The binder covers a mixed surface on its target, an RNA-binding protein from Bacillus sp. V3-13: several stretches of strand, the end of a helix and the loops adjoining them. Valines, leucines and prolines lie there among lysines and other polar residues.

Target sequence: MFSCHLLSTQQGLISDDIPKVVWDTAEPESIIDIIVKLNLLPSKGEARKMIQNGGIRVNGEKMNDIHSRIAVQGETIIQVGKRKFVKLLGNNQGVN

Starting binder, a nanobody (VHH): EVQLVESGGGLVQAGGSLRLSCVASGITIGFSLMAWYRQPPGNERDWVATIHGGATTYADSVKGRFTVSRDNAKNTLYLQMNSLEPEDTATYYCWDNYNAIWGQGTLVTVSS

Every structure and binding effect described here was predicted by computation, and none was measured. Residues are numbered sequentially along each chain, without an antibody numbering scheme. Each candidate was made from the running best and compared with it.

## Candidate 1: F31K + T57S + N97F

With F31K + T57S + N97F, the modelled complex seemed more tightly bound than the start, and all three changes were kept. The starting binder had no reliable placement on the target, but this one did. In CDR1, the backbone of K31 hydrogen-bonded to target N39. In CDR2, S57 rested against target V21 and hydrogen-bonded to the backbone of V22. In CDR3, F97 settled against target L40, V80, K84 and F85, a largely nonpolar patch suited to a phenyl ring. No single change could be credited.

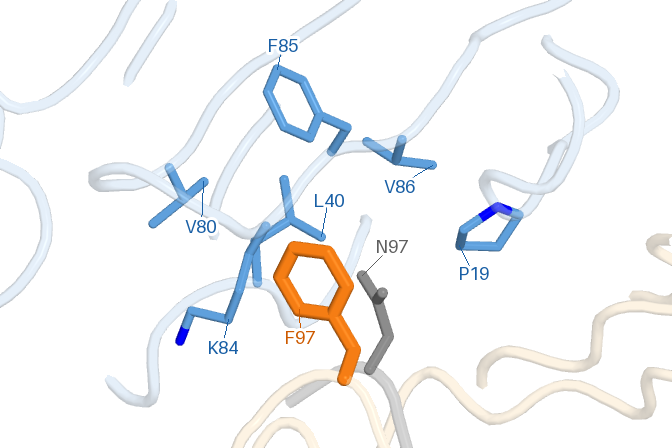
N97F beside target L40, V80, K84 and F85, with the old side chain gray, the new one orange and target residues blue. Throughout, dashed lines are the polar contacts of just the one model drawn; some don't hold up in repeat predictions, and the text doesn't count them.

## Candidate 2: G53R

Against the target, the G53R form was predicted to perform far worse than the running best and was dropped. G53 in CDR2 had made no lasting contact, and with arginine the binder could no longer be placed reliably. Lost contacts did not explain this; perhaps the loop, as it then stood, needed glycine's flexibility or small size.

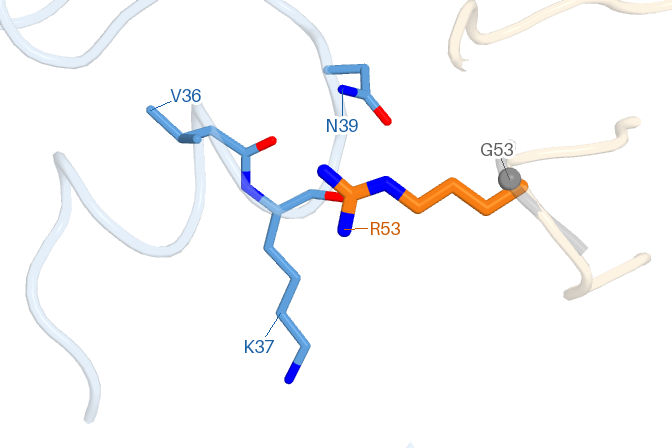
G53R laid onto the earlier design's pose, near target V36, K37 and N39.

## Candidate 3: H52T

Introducing H52T into the binder raised its predicted affinity, and the change was carried forward. Histidine at this CDR2 position had leaned on target V21 and L38. Threonine still touched L38, and added hydrogen bonds to that residue's backbone and to N39. Its short, hydroxyl-bearing side chain probably suited the polar groups exposed where the target's helix ends.

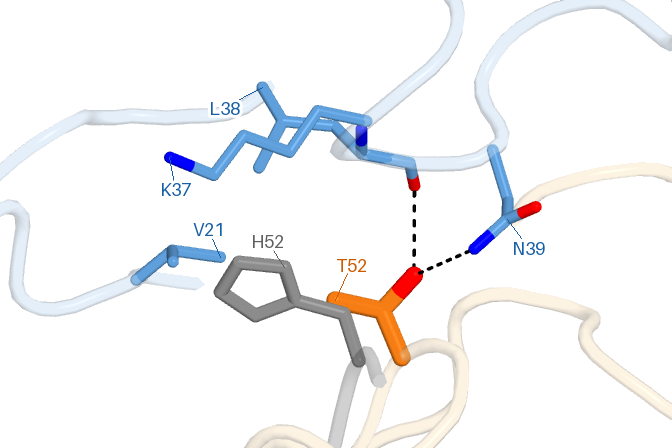
H52T with target V21, K37, L38 and N39.

## Candidate 4: S57M

With S57M, the modelled complex seemed more loosely bound, so serine stayed. S57 had touched target V21 and V22 and hydrogen-bonded to the V22 backbone. Methionine retained only the packing against V22, although binder L33 now reached target V21. The likely cost was the hydroxyl, which could pair with an exposed strand backbone as methionine's side chain could not.

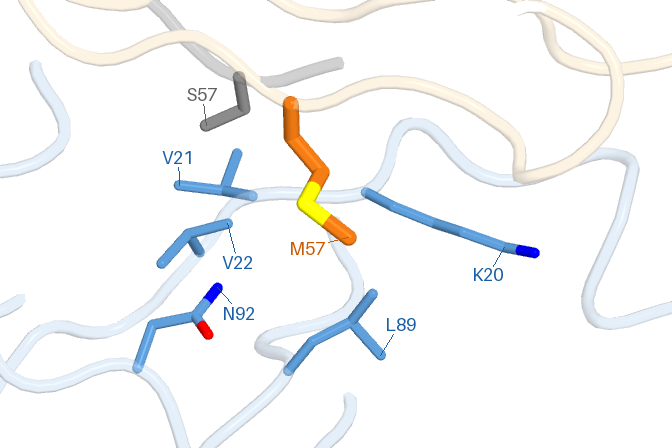
S57M beside target K20, V21 and V22.

## Candidate 5: A100D

The A100D form was predicted to perform on a par with the running best and was not adopted. Like alanine, aspartate at this CDR3 position lay against target K84, and it added a salt bridge to R83. Such a pair may gain little, because both charges give up favorable interactions with water.

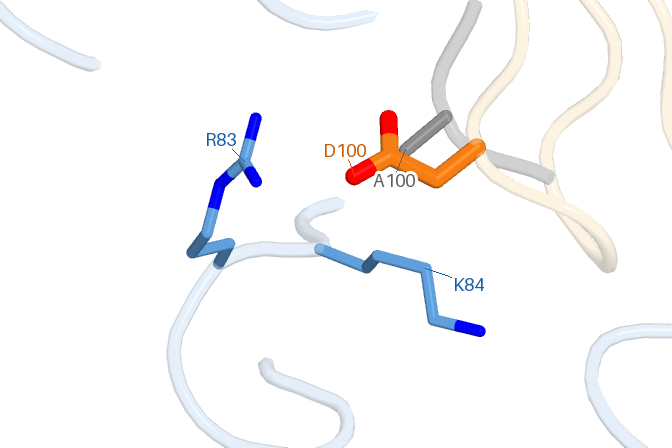
A100D with target R83 and K84.

## Candidate 6: T52Y

Introducing T52Y sharply lowered the predicted affinity, and threonine remained. Tyrosine touched target V21 and L38, but the hydrogen bonds to L38 and N39 disappeared and the binder shifted. The large ring probably held its hydroxyl too far out to replace threonine's.

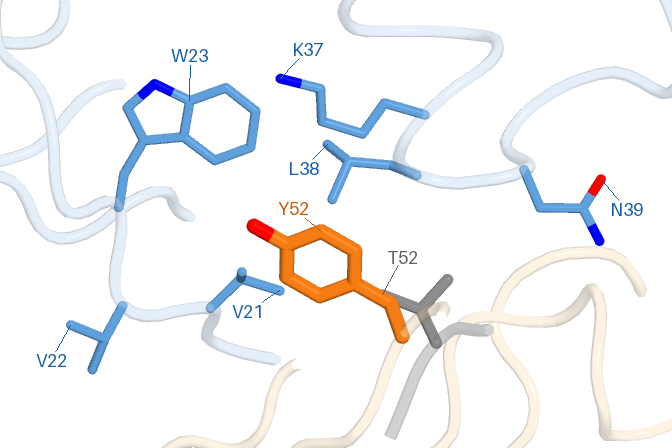
T52Y near target V21, W23, L38 and N39.

## Candidate 7: T52L + Y98F

With T52L + Y98F, the modelled complex seemed far more loosely bound, and both changes were discarded. No dependable binding arrangement emerged. Leucine lacked the hydroxyl that T52 had offered target L38 and N39. Binder Y98 had bonded to target K84 through its backbone, which phenylalanine retains, so T52L was the likelier cause, though it was not tested alone.

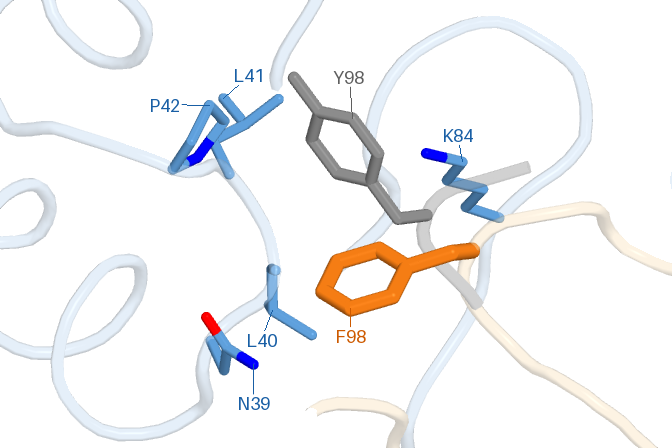
Y98F with target L40, L41, P42 and K84.

## Candidate 8: A55I + Y98L

Against the target, the A55I + Y98L form was predicted to perform far better, and it became the running best. A55 in CDR2 had lacked a steady partner, whereas isoleucine reached target V21. In CDR3, L98 preserved the backbone hydrogen bond to target K84 and added packing against L40 and L41. Both changes matched aliphatic side chains to nonpolar surface, a plausible source of the gain, but their shares could not be separated.

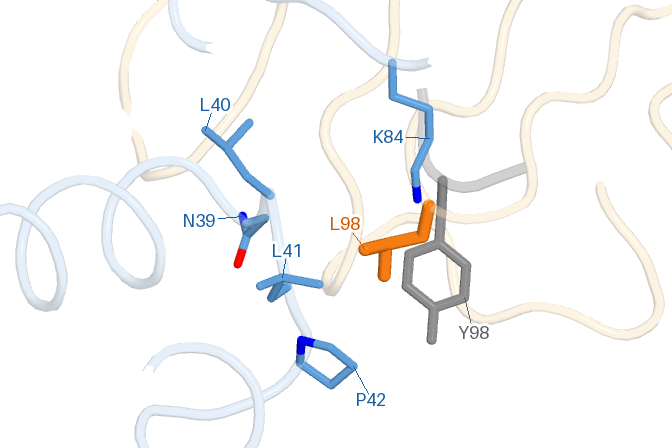
Y98L with target L40, L41, P42 and K84.

## Candidate 9: T52I

Introducing T52I greatly lowered the computed affinity, and the change was rejected. Isoleucine branches like threonine and touched the same target residues, V21 and L38, but made neither hydrogen bond to L38 or N39. This close comparison suggested that the hydroxyl mattered, although the extra bulk may also have hurt.

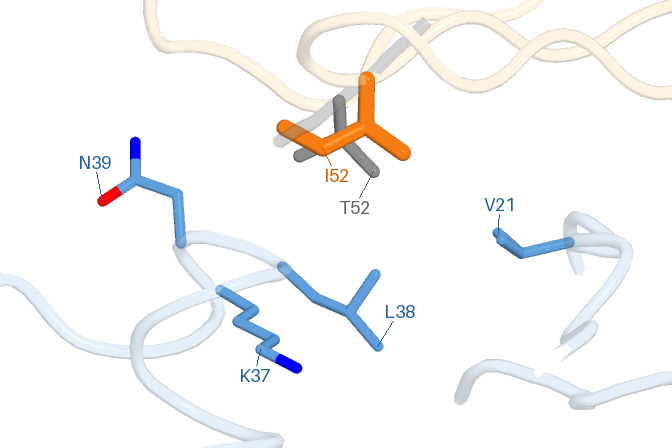
T52I beside target V21, K37, L38 and N39.

## Candidate 10: T50R + I55V + L98S

With T50R + I55V + L98S, predicted binding was much looser, and none of the changes was kept. The binder had no trustworthy placement. Bulky arginine replaced a threonine that had hydrogen-bonded to the backbone of target K20, valine shortened the side chain touching V21, and serine removed the leucine touching L40 and L41. Any of these could have contributed.

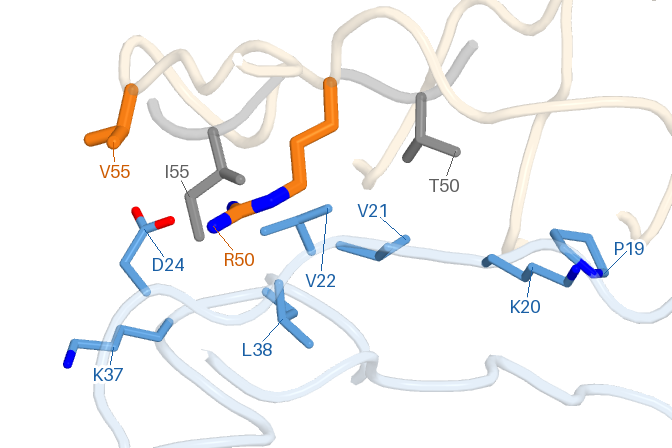
T50R and I55V near target P19, K20, V21 and L38.

## Candidate 11: T52N + G53S + W95Y

The T52N + G53S + W95Y form was predicted to perform far worse than the running best and was set aside. Its position on the target was uncertain. Binder G53 had only grazed target K37 and N39, and W95 had only grazed P19. Asparagine, though polar, may have missed the hydrogen-bond geometry of T52, but the other changes could also have disturbed their loops.

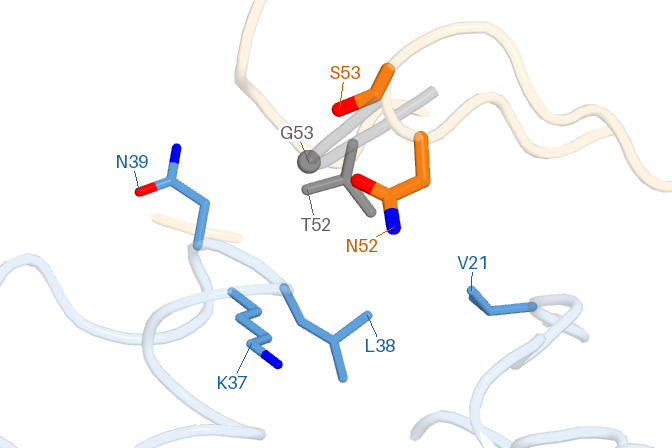
T52N and G53S with target V21, K37, L38 and N39.

## Candidate 12: S32H

Introducing S32H left the predicted affinity about the same, and serine was retained. Both residues at this CDR1 position merely brushed target N39, so there was apparently little to gain or lose.

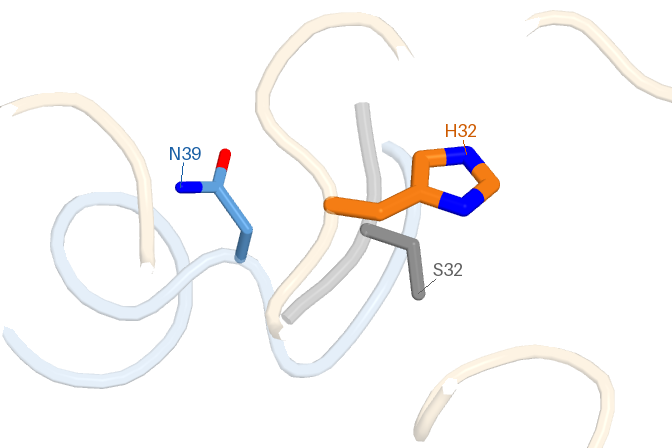
S32H beside target N39.

## Candidate 13: L33K + F97Y

With L33K + F97Y, the modelled complex seemed far more loosely bound, and the pair was dropped. No convincing placement remained. Binder L33 had rested on target P19, and F97 on L40, V80, K84 and F85. Bringing a charge or a hydroxyl into these mostly nonpolar contacts may have been costly; which mattered more was unresolved.

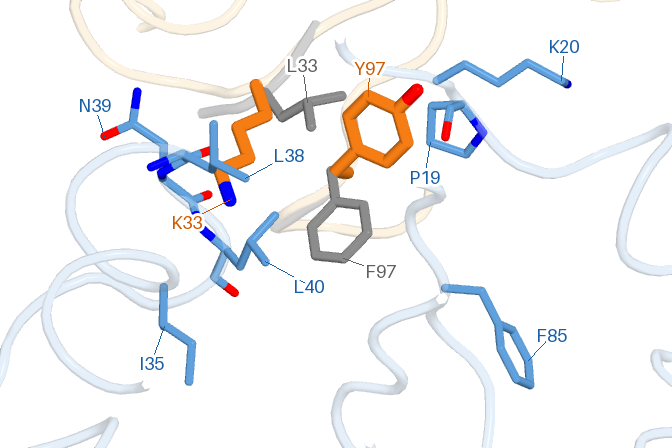
L33K and F97Y laid onto the earlier design's pose, near target P19, L38, L40 and F85.

## Candidate 14: S32H + F97T

The S32H + F97T form was computed to perform about as well as the running best, which stayed unchanged. H32 made no lasting contact, and T97 touched only target K84. Binder W47 lost its contact with target P19, and L98 its hydrogen bond to K84. However, binder L33 and I55 gained packing against target V86 and K37, respectively. These gains may have compensated, and the ring at 97 was evidently not indispensable.

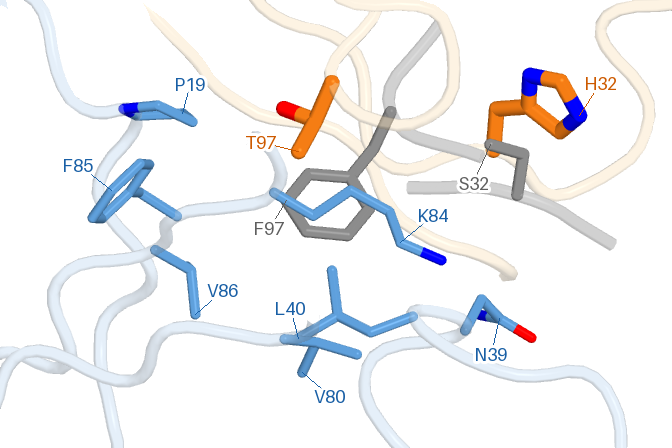
S32H and F97T with target N39, L40, V80, K84 and F85.

## Candidate 15: G30I + T50D + L98D

Introducing G30I + T50D + L98D steeply lowered the expected affinity, and all three were discarded. The binder lacked a reliable position. G30 had only skimmed target N39, while T50 had bonded to the K20 backbone and L98 had covered L40 and L41. Aspartate seemed poorly suited to those leucines, but its effect was not isolated.

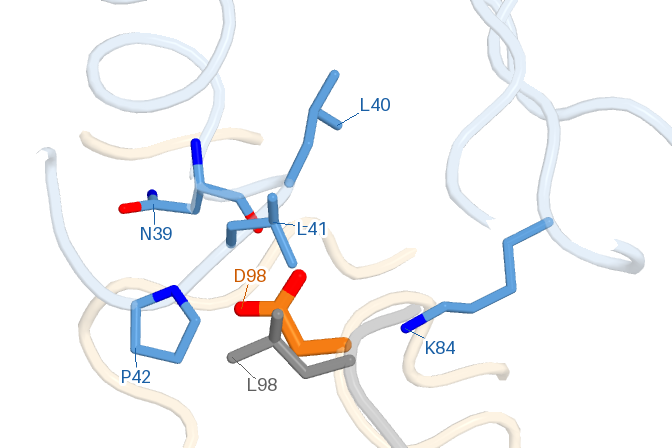
L98D laid onto the earlier design's pose, near target L40, L41, P42 and K84.

## Candidate 16: G53R + G54T

With G53R + G54T, the modelled complex seemed more tightly bound, and this became the running best. Where glycine had made only glancing contact, R53 lay against target V36 and K37 and formed a backbone-to-backbone hydrogen bond with K37. Position 54, previously without a steady partner, now brushed K37. Binder T52 exchanged its hydrogen bonds to target L38 and N39 for one to the K37 backbone, while the backbones of binder G30 and L33 took up N39.

G53R alone had fared badly in candidate 2. The neighboring T54, the changes adopted in between, or both may have let the loop accommodate it.

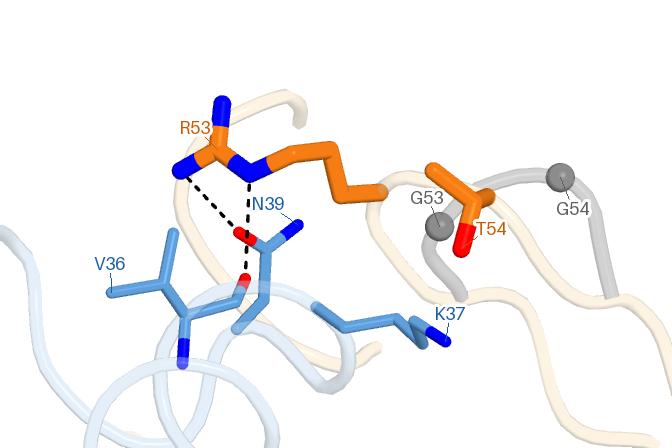
G53R and G54T with target V36, K37 and N39.

## Candidate 17: T50I + T52K + R53D

Against the target, the T50I + T52K + R53D form was predicted to perform far worse and was rejected. No reliable arrangement was found. The changes removed the threonines bonded to the backbones of target K20 and K37, along with the arginine lying against V36 and K37. Together they probably dismantled much of CDR2's hold.

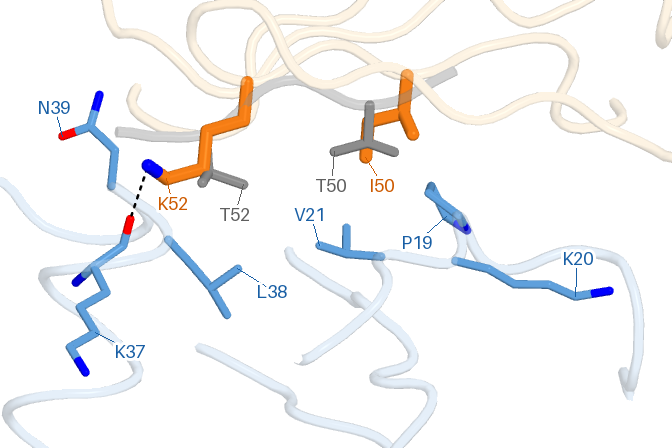
T50I and T52K near target K20, V21, K37 and L38.

## What the predictions favor

The best design overall was candidate 16, carrying F31K + H52T + G53R + G54T + A55I + T57S + N97F + Y98L. It was predicted to bind far better than the start, with a confidently modelled interface.

Final sequence: EVQLVESGGGLVQAGGSLRLSCVASGITIGKSLMAWYRQPPGNERDWVATITRTITSYADSVKGRFTVSRDNAKNTLYLQMNSLEPEDTATYYCWDFLNAIWGQGTLVTVSS

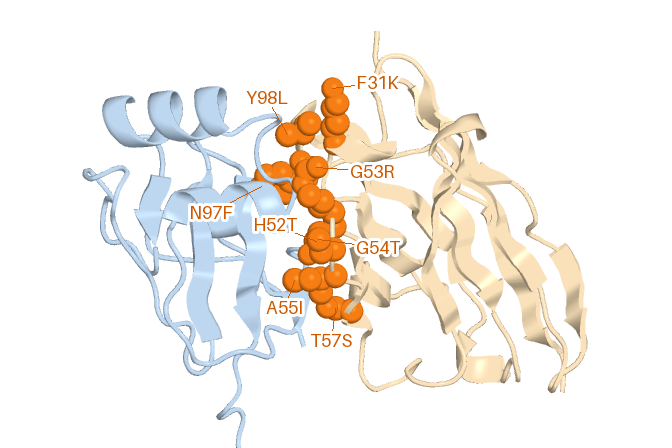
The whole final complex, with the target pale blue, the binder pale orange and side chains that differ from the start as orange spheres.

The predictions favored small hydroxyl-bearing side chains facing target backbone: binder T50 at K20, T52 at the helix end and S57 at V22. Single changes supported this at 52 and 57, whereas 50 was only changed in combination.

They also favored nonpolar side chains over nonpolar surface: binder L33 on target P19, I55 on V21 and W23, L98 on L41 and P42, and F97 on L40, V80 and F85, although threonine was tolerated at 97. R53, accompanied by T54, covered the helix end, and the CDR1 backbone held target N39. Binder Y37, W47 and W95 completed the interface at target D17, K20 and P19, respectively.

The predictions argued against bulky or purely nonpolar residues at 52, methionine at 57 and, less certainly, charges at 33, 50 or 98. Histidine at 32 and a salt bridge from 100 offered no clear predicted benefit.